# Minibinder mutations against tRNA pseudouridine synthase A

The target is tRNA pseudouridine synthase A from Mycoplasma capricolum subsp. capricolum.

Target sequence: MKTGILLTLCYDGSNYHGWINQTNSISTQTVLNKAIKKVIKTSEFKTIGASKTDANVHALDQKVLLIIYFTPILEKFINAINKALPEDIRILNAKFVDPNFNIREVDYKIYNYYINDHKFDIFTNRYEYFWKHSKIDILKLQEIFNLFIGEHEFKLFSGLKENEWDNYQTKRIIDDIKVLRINNKVVIQFKATGFIRYQIRIIIANCLNAYLNYKVNINTLTEMLQGIGKKTPFIIKAKGLVLQEIKFK

Starting binder sequence: ADEELARILDEHPLDPDGQPVDGENAAFVRRIEESGVWRAFGFATAAEMARFIRQAYAWFEYVERS

Predicted complex (target, then binder):
Amino acid sequence: MKTGILLTLCYDGSNYHGWINQTNSISTQTVLNKAIKKVIKTSEFKTIGASKTDANVHALDQKVLLIIYFTPILEKFINAINKALPEDIRILNAKFVDPNFNIREVDYKIYNYYINDHKFDIFTNRYEYFWKHSKIDILKLQEIFNLFIGEHEFKLFSGLKENEWDNYQTKRIIDDIKVLRINNKVVIQFKATGFIRYQIRIIIANCLNAYLNYKVNINTLTEMLQGIGKKTPFIIKAKGLVLQEIKFK
Amino acid sequence: ADEELARILDEHPLDPDGQPVDGENAAFVRRIEESGVWRAFGFATAAEMARFIRQAYAWFEYVERS
Repeated sequence: MKTGILLTLCYDGSNYHGWINQTNSISTQTVLNKAIKKVIKTSEFKTIGASKTDANVHALDQKVLLIIYFTPILEKFINAINKALPEDIRILNAKFVDPNFNIREVDYKIYNYYINDHKFDIFTNRYEYFWKHSKIDILKLQEIFNLFIGEHEFKLFSGLKENEWDNYQTKRIIDDIKVLRINNKVVIQFKATGFIRYQIRIIIANCLNAYLNYKVNINTLTEMLQGIGKKTPFIIKAKGLVLQEIKFK
Repeated sequence: ADEELARILDEHPLDPDGQPVDGENAAFVRRIEESGVWRAFGFATAAEMARFIRQAYAWFEYVERS
């Protein structure tokens, strides 16, 4: 007598050691599970997130499959869980689904990355990357990101160690990457069905360094997308990254 | 291209949900479409550019309220 509930969750990741439930760290999933346990008074439940966001990464549209063993009054149930949650995590929506719903059958995910290339702002600094160089020419930056659209070998743009390469699908498709200036911020949007660990943050760091002509160039990036060469040490801070949207098939 | 987008956003202020404060979403999309600005940034349609802009605004609102 299983009940499946699909949760839409948002969170400020600033104080969390990522999504994944872990024994000795404060993760977003651990805090969600604690709040659920407080409401239902039992450990007989399971949560499965659609995306495993890194430490300090934010989310506006994380999807969570919740499996429980009774049928709640949904609105009251969600309100009770939200009251037990800290103010930096909130359930925005919930609906009943088949308990066997495959949360991994994703049509696409969208992530946005936010860069401040204007004046430093202490009040927004934990939610965007402060760019210390000249104002970004976003059309020039877009041309560099265009190299990464489509199907490529991404093992050199991932957090996977070399001994992990054979155990993972490292040839992936990025459906689109777009760069706009909106409200004095540079916003970079990635669209794909899924990403390898740290992939977006490594790509951004390498593209920004190529834009600056620092340590990498277009030819190096092109070779790396064929799996040729070595990883660079460049990765951009997580705080500018937001899981914007998950759409299921 | 940047300056034209900024002008469009000044003409069509958006609320926290990315919806026009003083008008219809269709008018906002039409203004982007007539400008041609979406082509300069490599979007397939004006609606796709408008969707990106609305999504970016959801995060700006959160940051402002935090």

All structures and outcomes here are computed predictions, untested by experiment.

1. Is predicted binding lost with A56->E? Yes, it declines sharply, and the starting design stays. In the binder's fourth helix, A56 rests against V187 on a target strand. The mutant cannot be placed reliably on the target, probably because glutamate brings bulk and charge to a tight, nonpolar spot.

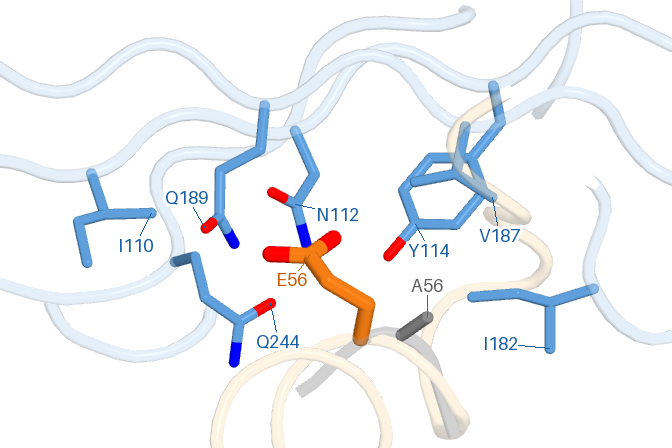
A56->E is overlaid on the earlier pose, with the old side chain gray, the new one orange and target residues, including I182 and V187, blue. These views use one predicted model apiece and draw its polar contacts as dashes; a bond that most other predictions lack is treated as absent in the text.

2. What happens to predicted binding in the F52->M + A56->K + W59->Y mutant? It goes far down, so the starting design stays. These fourth-helix positions normally cover a broad target surface: F52 meets L180 and its neighbours, A56 meets V187, and W59 reaches Y114 and Y127. The mutant has no dependable binding mode, and the loss cannot be assigned to any one mutation.

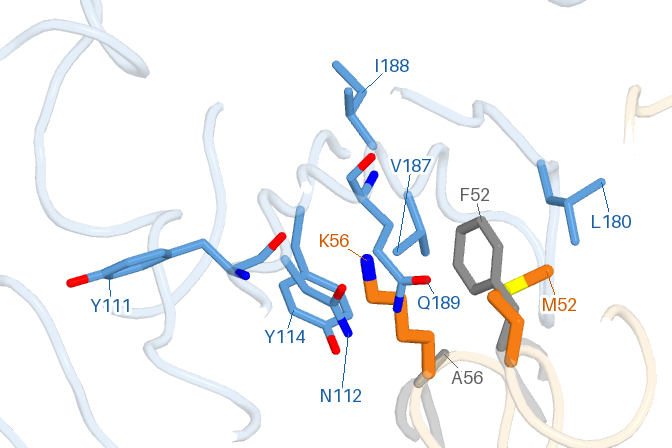
F52->M + A56->K is overlaid on the earlier pose near target L180, V187 and Q189.

3. How would you summarise the binding consequence of Q55->K? Predicted binding is reduced, and the mutation is dropped. Q55, in the binder's fourth helix, hydrogen-bonds to target Q189 and E245 and lies against Q244. With lysine the binder's placement becomes uncertain, suggesting that this version of the design relies on the amide's hydrogen bonds.

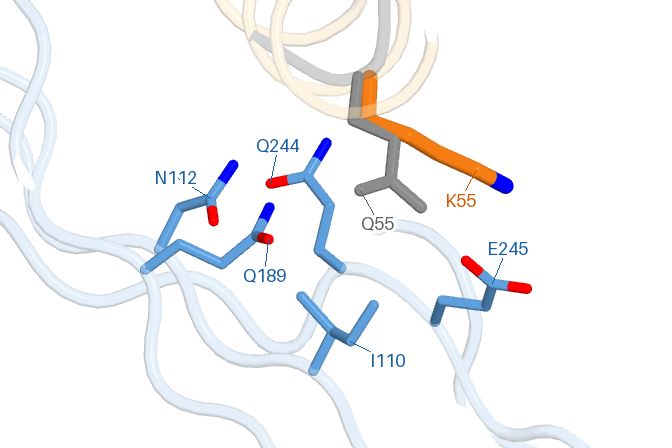
Q55->K is shown with target Q189, Q244 and E245.

4. Could you help me understand how F52->W affects recognition of the target? Predicted recognition suffers, so F52 stays. Its ring lies across the target's strands at K178, L180, I182, V187 and Q189. The mutant's position is unresolved, perhaps because the larger indole fits that surface poorly.

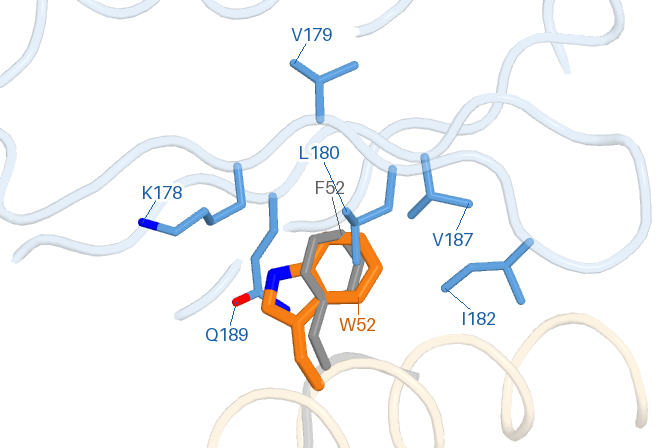
F52->W appears beside target K178, L180 and V187.

5. Is predicted binding lost with A56->Y? Yes, it falls steeply, and the starting design remains the best design so far. Alanine's contact with target V187 gives way to an uncertain complex. Since uncharged tyrosine fares badly too, limited room is a likelier common explanation than charge alone.

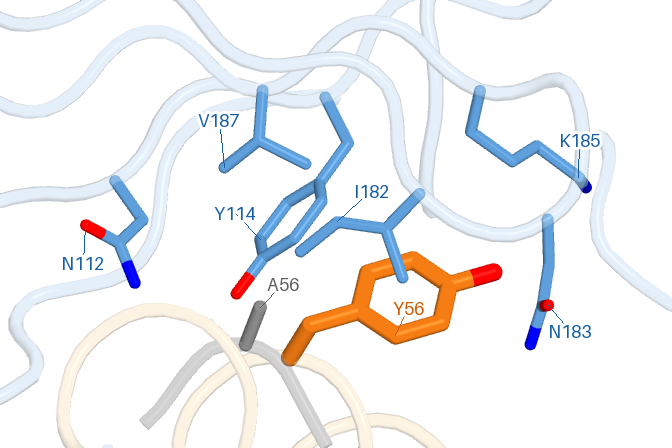
A56->Y is shown near target Y114, I182 and V187.

6. What happens to predicted binding in the F60->I mutant? It goes up greatly, making this the best design so far. In the fourth helix, isoleucine keeps phenylalanine's contacts with target Y114, I182 and K185 but leaves N183, which now hydrogen-bonds to binder E61. Binder F52 also loses touch with target I182. The smaller, branched side chain may let the helix settle more comfortably.

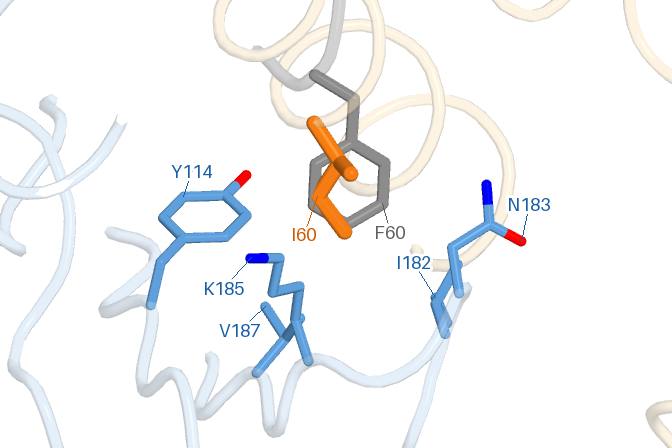
F60->I appears among target Y114, I182, N183 and K185.

7. In brief, what does D2->E mean for binding? Predicted binding is enhanced, and E2 is carried forward with I60. In the I60 design, this first-helix aspartate touches only target I138. Glutamate keeps that contact and restores the starting design's salt bridge to target R181, plausibly through its longer reach. Binder A56 also gains contact with target I182.

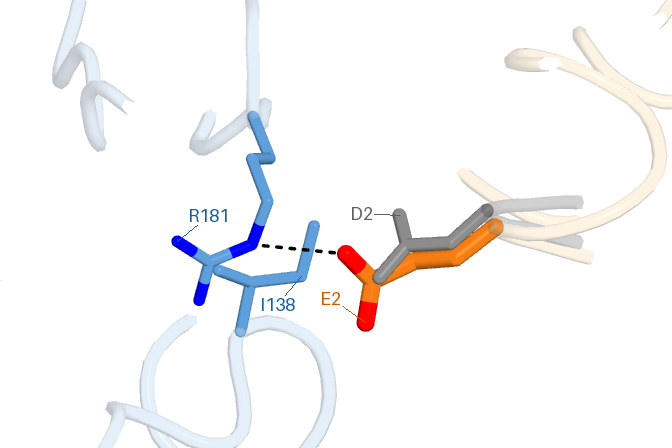
D2->E is shown with target I138 and R181.

8. Can you explain the effect of W59->Y on recognition? Predicted recognition looks essentially the same, and W59 is retained. Tryptophan contacts target H58, L60, Y114, Y127 and V242. Tyrosine keeps Y114 and V242 and hydrogen-bonds to the backbone of Y127, which may offset its smaller surface.

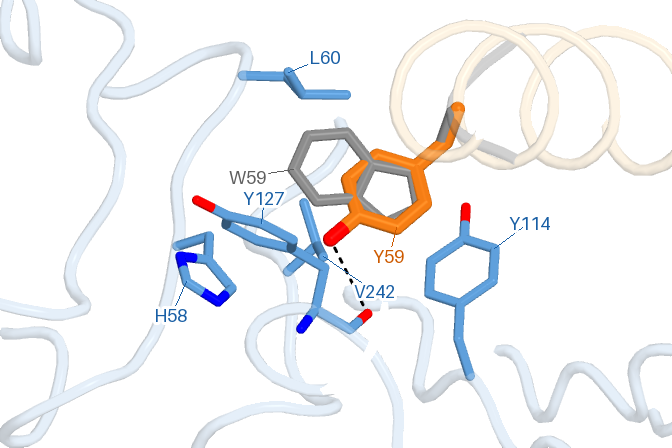
W59->Y appears with target H58, L60, Y114, Y127 and V242.

9. Is predicted binding lost with W59->I? Yes, it drops heavily, so W59 stays. Of tryptophan's target partners, isoleucine reaches only L60 and Y114. Elsewhere, binder I53 gains target L180 while binder A56 loses target I182. Given that tyrosine is tolerated, the site seems to need a broad aromatic ring more than hydrophobicity alone.

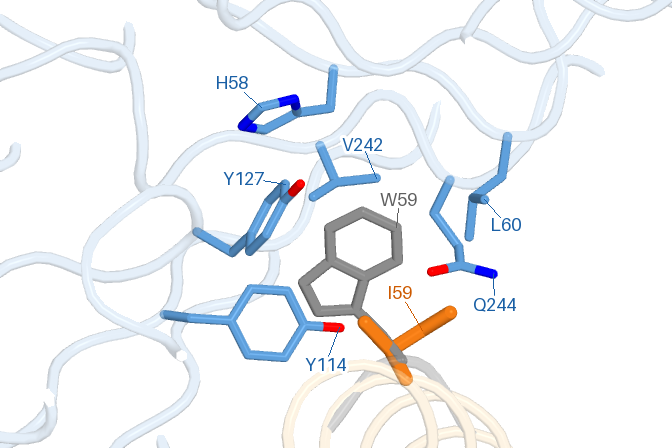
W59->I is shown near target L60, Y114 and Y127.

10. What happens to predicted binding in the F41->M + G42->Q + R51->W mutant? It goes far down, and none of these mutations is kept. Beforehand, third-helix F41 nestles against target I138, L139 and L180, the backbone of loop residue G42 hydrogen-bonds to target K178, and fourth-helix R51 forms a salt bridge with target E245. Afterwards no trustworthy arrangement emerges, leaving the responsible change unknown.

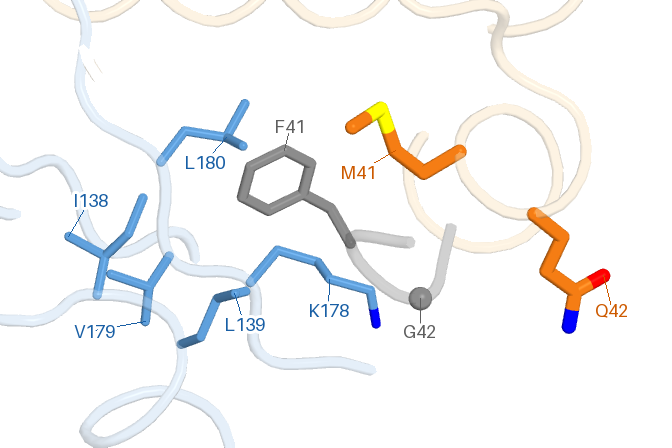
F41->M + G42->Q is overlaid on the earlier pose near target I138, L139 and K178.

11. How would you sum up the binding consequence of F41->Y? Predicted binding is about unaltered, and F41 stays. Tyrosine meets the same target residues, I138, L139 and L180, so the shared ring appears to do the work. Binder E48 comes near the like-charged target D176, with no evident net cost.

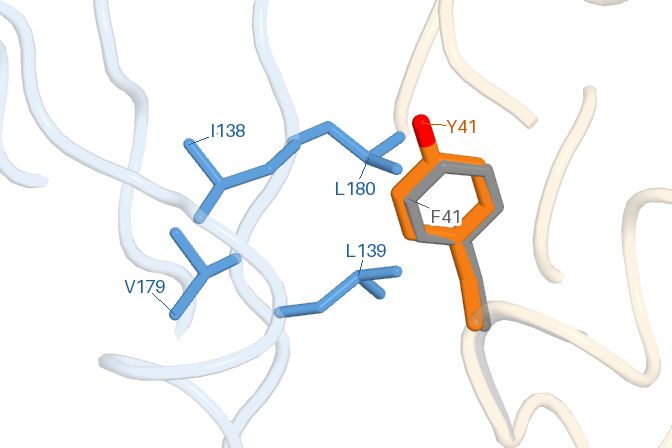
F41->Y appears beside target I138, L139 and L180.

12. Could you help me see how E24->D + E64->R + S66->R affects recognition? Predicted recognition improves, and all three mutations join the best design so far. Binder loop position 24 makes no lasting contact either way. At fourth-helix position 64, glutamate grazes target T124 and K185, and arginine only T124. Terminal S66 has no stable partner by this stage, whereas R66 lies against target Y127 and hydrogen-bonds to it. That could contribute, but no mutant separates the three changes.

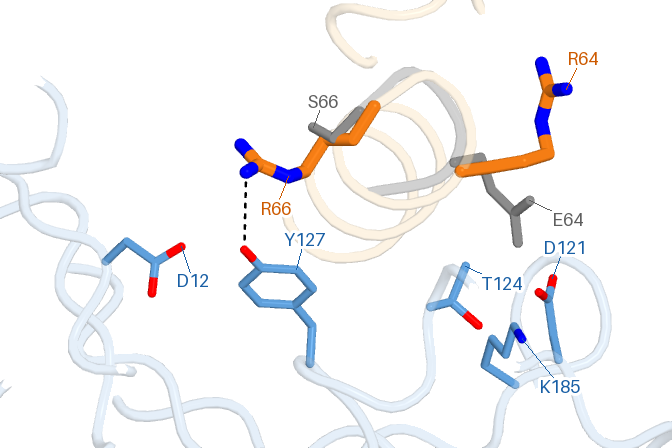
E64->R + S66->R is shown with target T124, Y127 and K185.

13. Is predicted binding lost with A56->E in this updated design? Yes, it declines drastically, and A56 stays. Alanine now sits against both I182 and V187 of the target, and glutamate again leaves the complex ill-defined. The gains elsewhere apparently cannot make room for it.

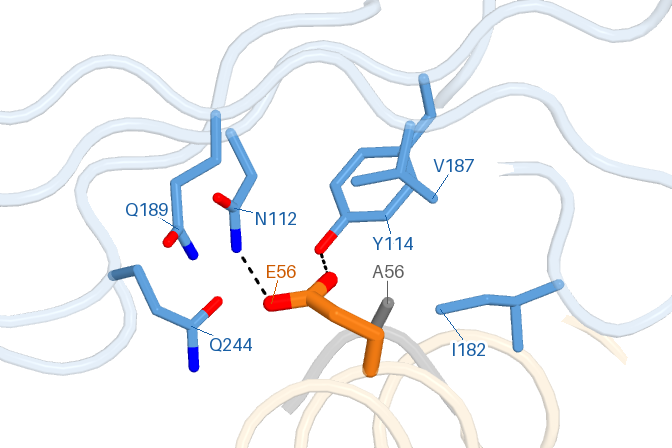
A56->E appears near target I182, V187 and Q189.

14. What happens to predicted binding in the F43->A + F52->Y + I60->Q mutant? It goes down a long way, and the mutant is set aside. Binder loop residue F43 covers target K178 and L180, while alanine merely brushes K178. Y52 keeps target Q189 but trades K178, L180 and V187 for I110. Q60 keeps target Y114 and I182, loses K185 and hydrogen-bonds to the I182 backbone. Binder M49, Q55 and A56 lose their links to target L180, Q189 and I182, respectively. The lost nonpolar contact probably outweighs gains such as a salt bridge from binder E48 to target K191, though no single mutation can be blamed.

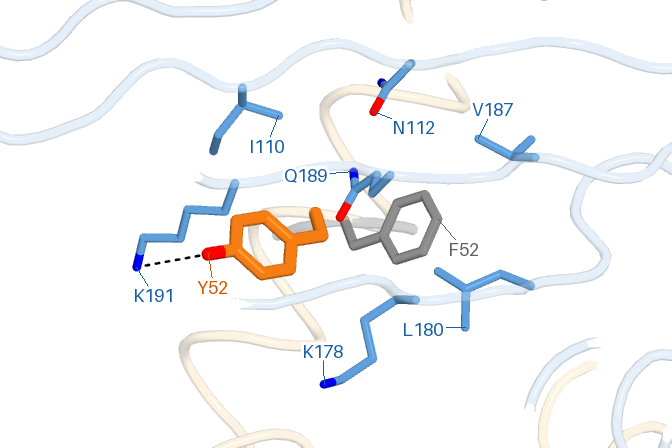
F52->Y is shown with target I110, K178, L180 and Q189.

15. In short, what does R51->V mean for binding? Predicted binding is essentially unaltered, and R51 is retained. Arginine's salt bridge to target E245 disappears, and valine finds no regular partner. The ion pair may add little because water competes for both charges.

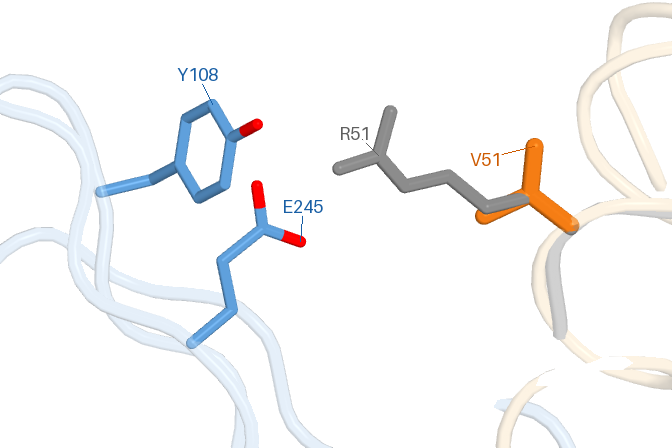
R51->V appears beside target Y108 and E245.

16. Can you walk me through the effect of A40->E + F41->Y + Q55->K on recognition? Predicted recognition looks much the same, so the best design so far stands. Third-helix position 40 only skims target L139 either way, and Y41 preserves phenylalanine's contacts. K55 gives up the hydrogen bonds to target Q189 and E245, and binder A56 loses target I182. The contacts do not explain why Q55->K is tolerated here but not in mutant 3; the accumulated or accompanying mutations may compensate.

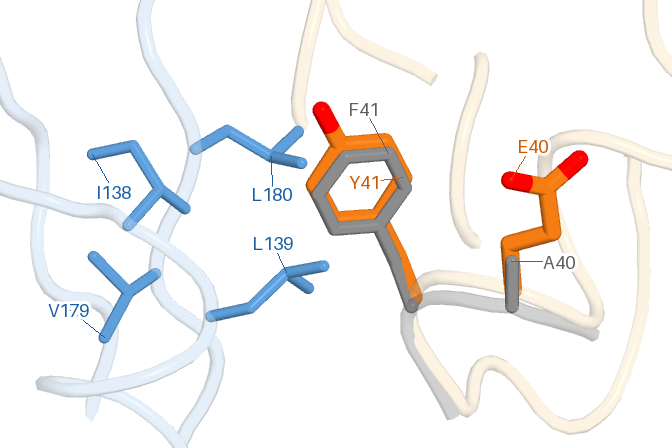
A40->E + F41->Y is shown near target I138, L139 and L180.

The best design overall is mutant 12, which carries D2->E + E24->D + F60->I + E64->R + S66->R. It has a confidently modelled interface and is predicted to bind far better than the start.

Final binder sequence: AEEELARILDEHPLDPDGQPVDGDNAAFVRRIEESGVWRAFGFATAAEMARFIRQAYAWIEYVRRR

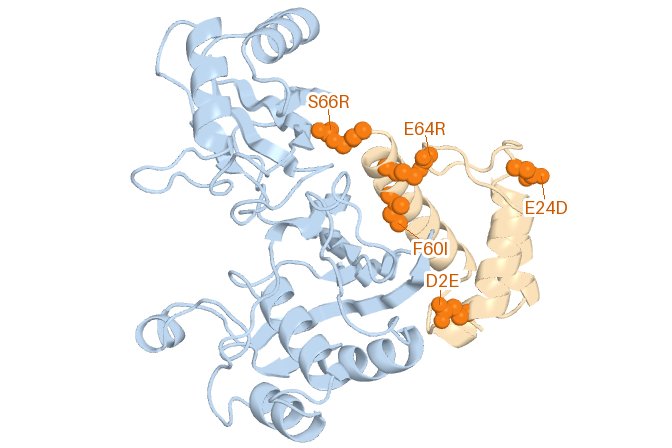
The whole final complex shows the target in pale blue and the binder in pale orange, with side chains that differ from the start as orange spheres.

For this target, the predictions favor a helix laying nonpolar side chains across the strand residues L180, I182, V187 and Y114. On the binder, that means phenylalanine at 52, a small alanine at 56, an aromatic tryptophan or tyrosine at 59, and isoleucine over phenylalanine at 60. Phenylalanine or tyrosine at 41 covers target I138 and L139, and joins binder F43 and M49 around target L180.

Around this core, the favored design pairs binder E2 with target R181, the G42 backbone with K178, Q55 with Q189 and E245, E61 with N183, and R66 with Y127. Binder R51's salt bridge appears dispensable, and the need for Q55 seems to depend on context. The predictions argue against bulky residues at binder position 56, charged or not, against tryptophan at 52 or isoleucine at 59, and against combined changes that strip nonpolar contact from target L180.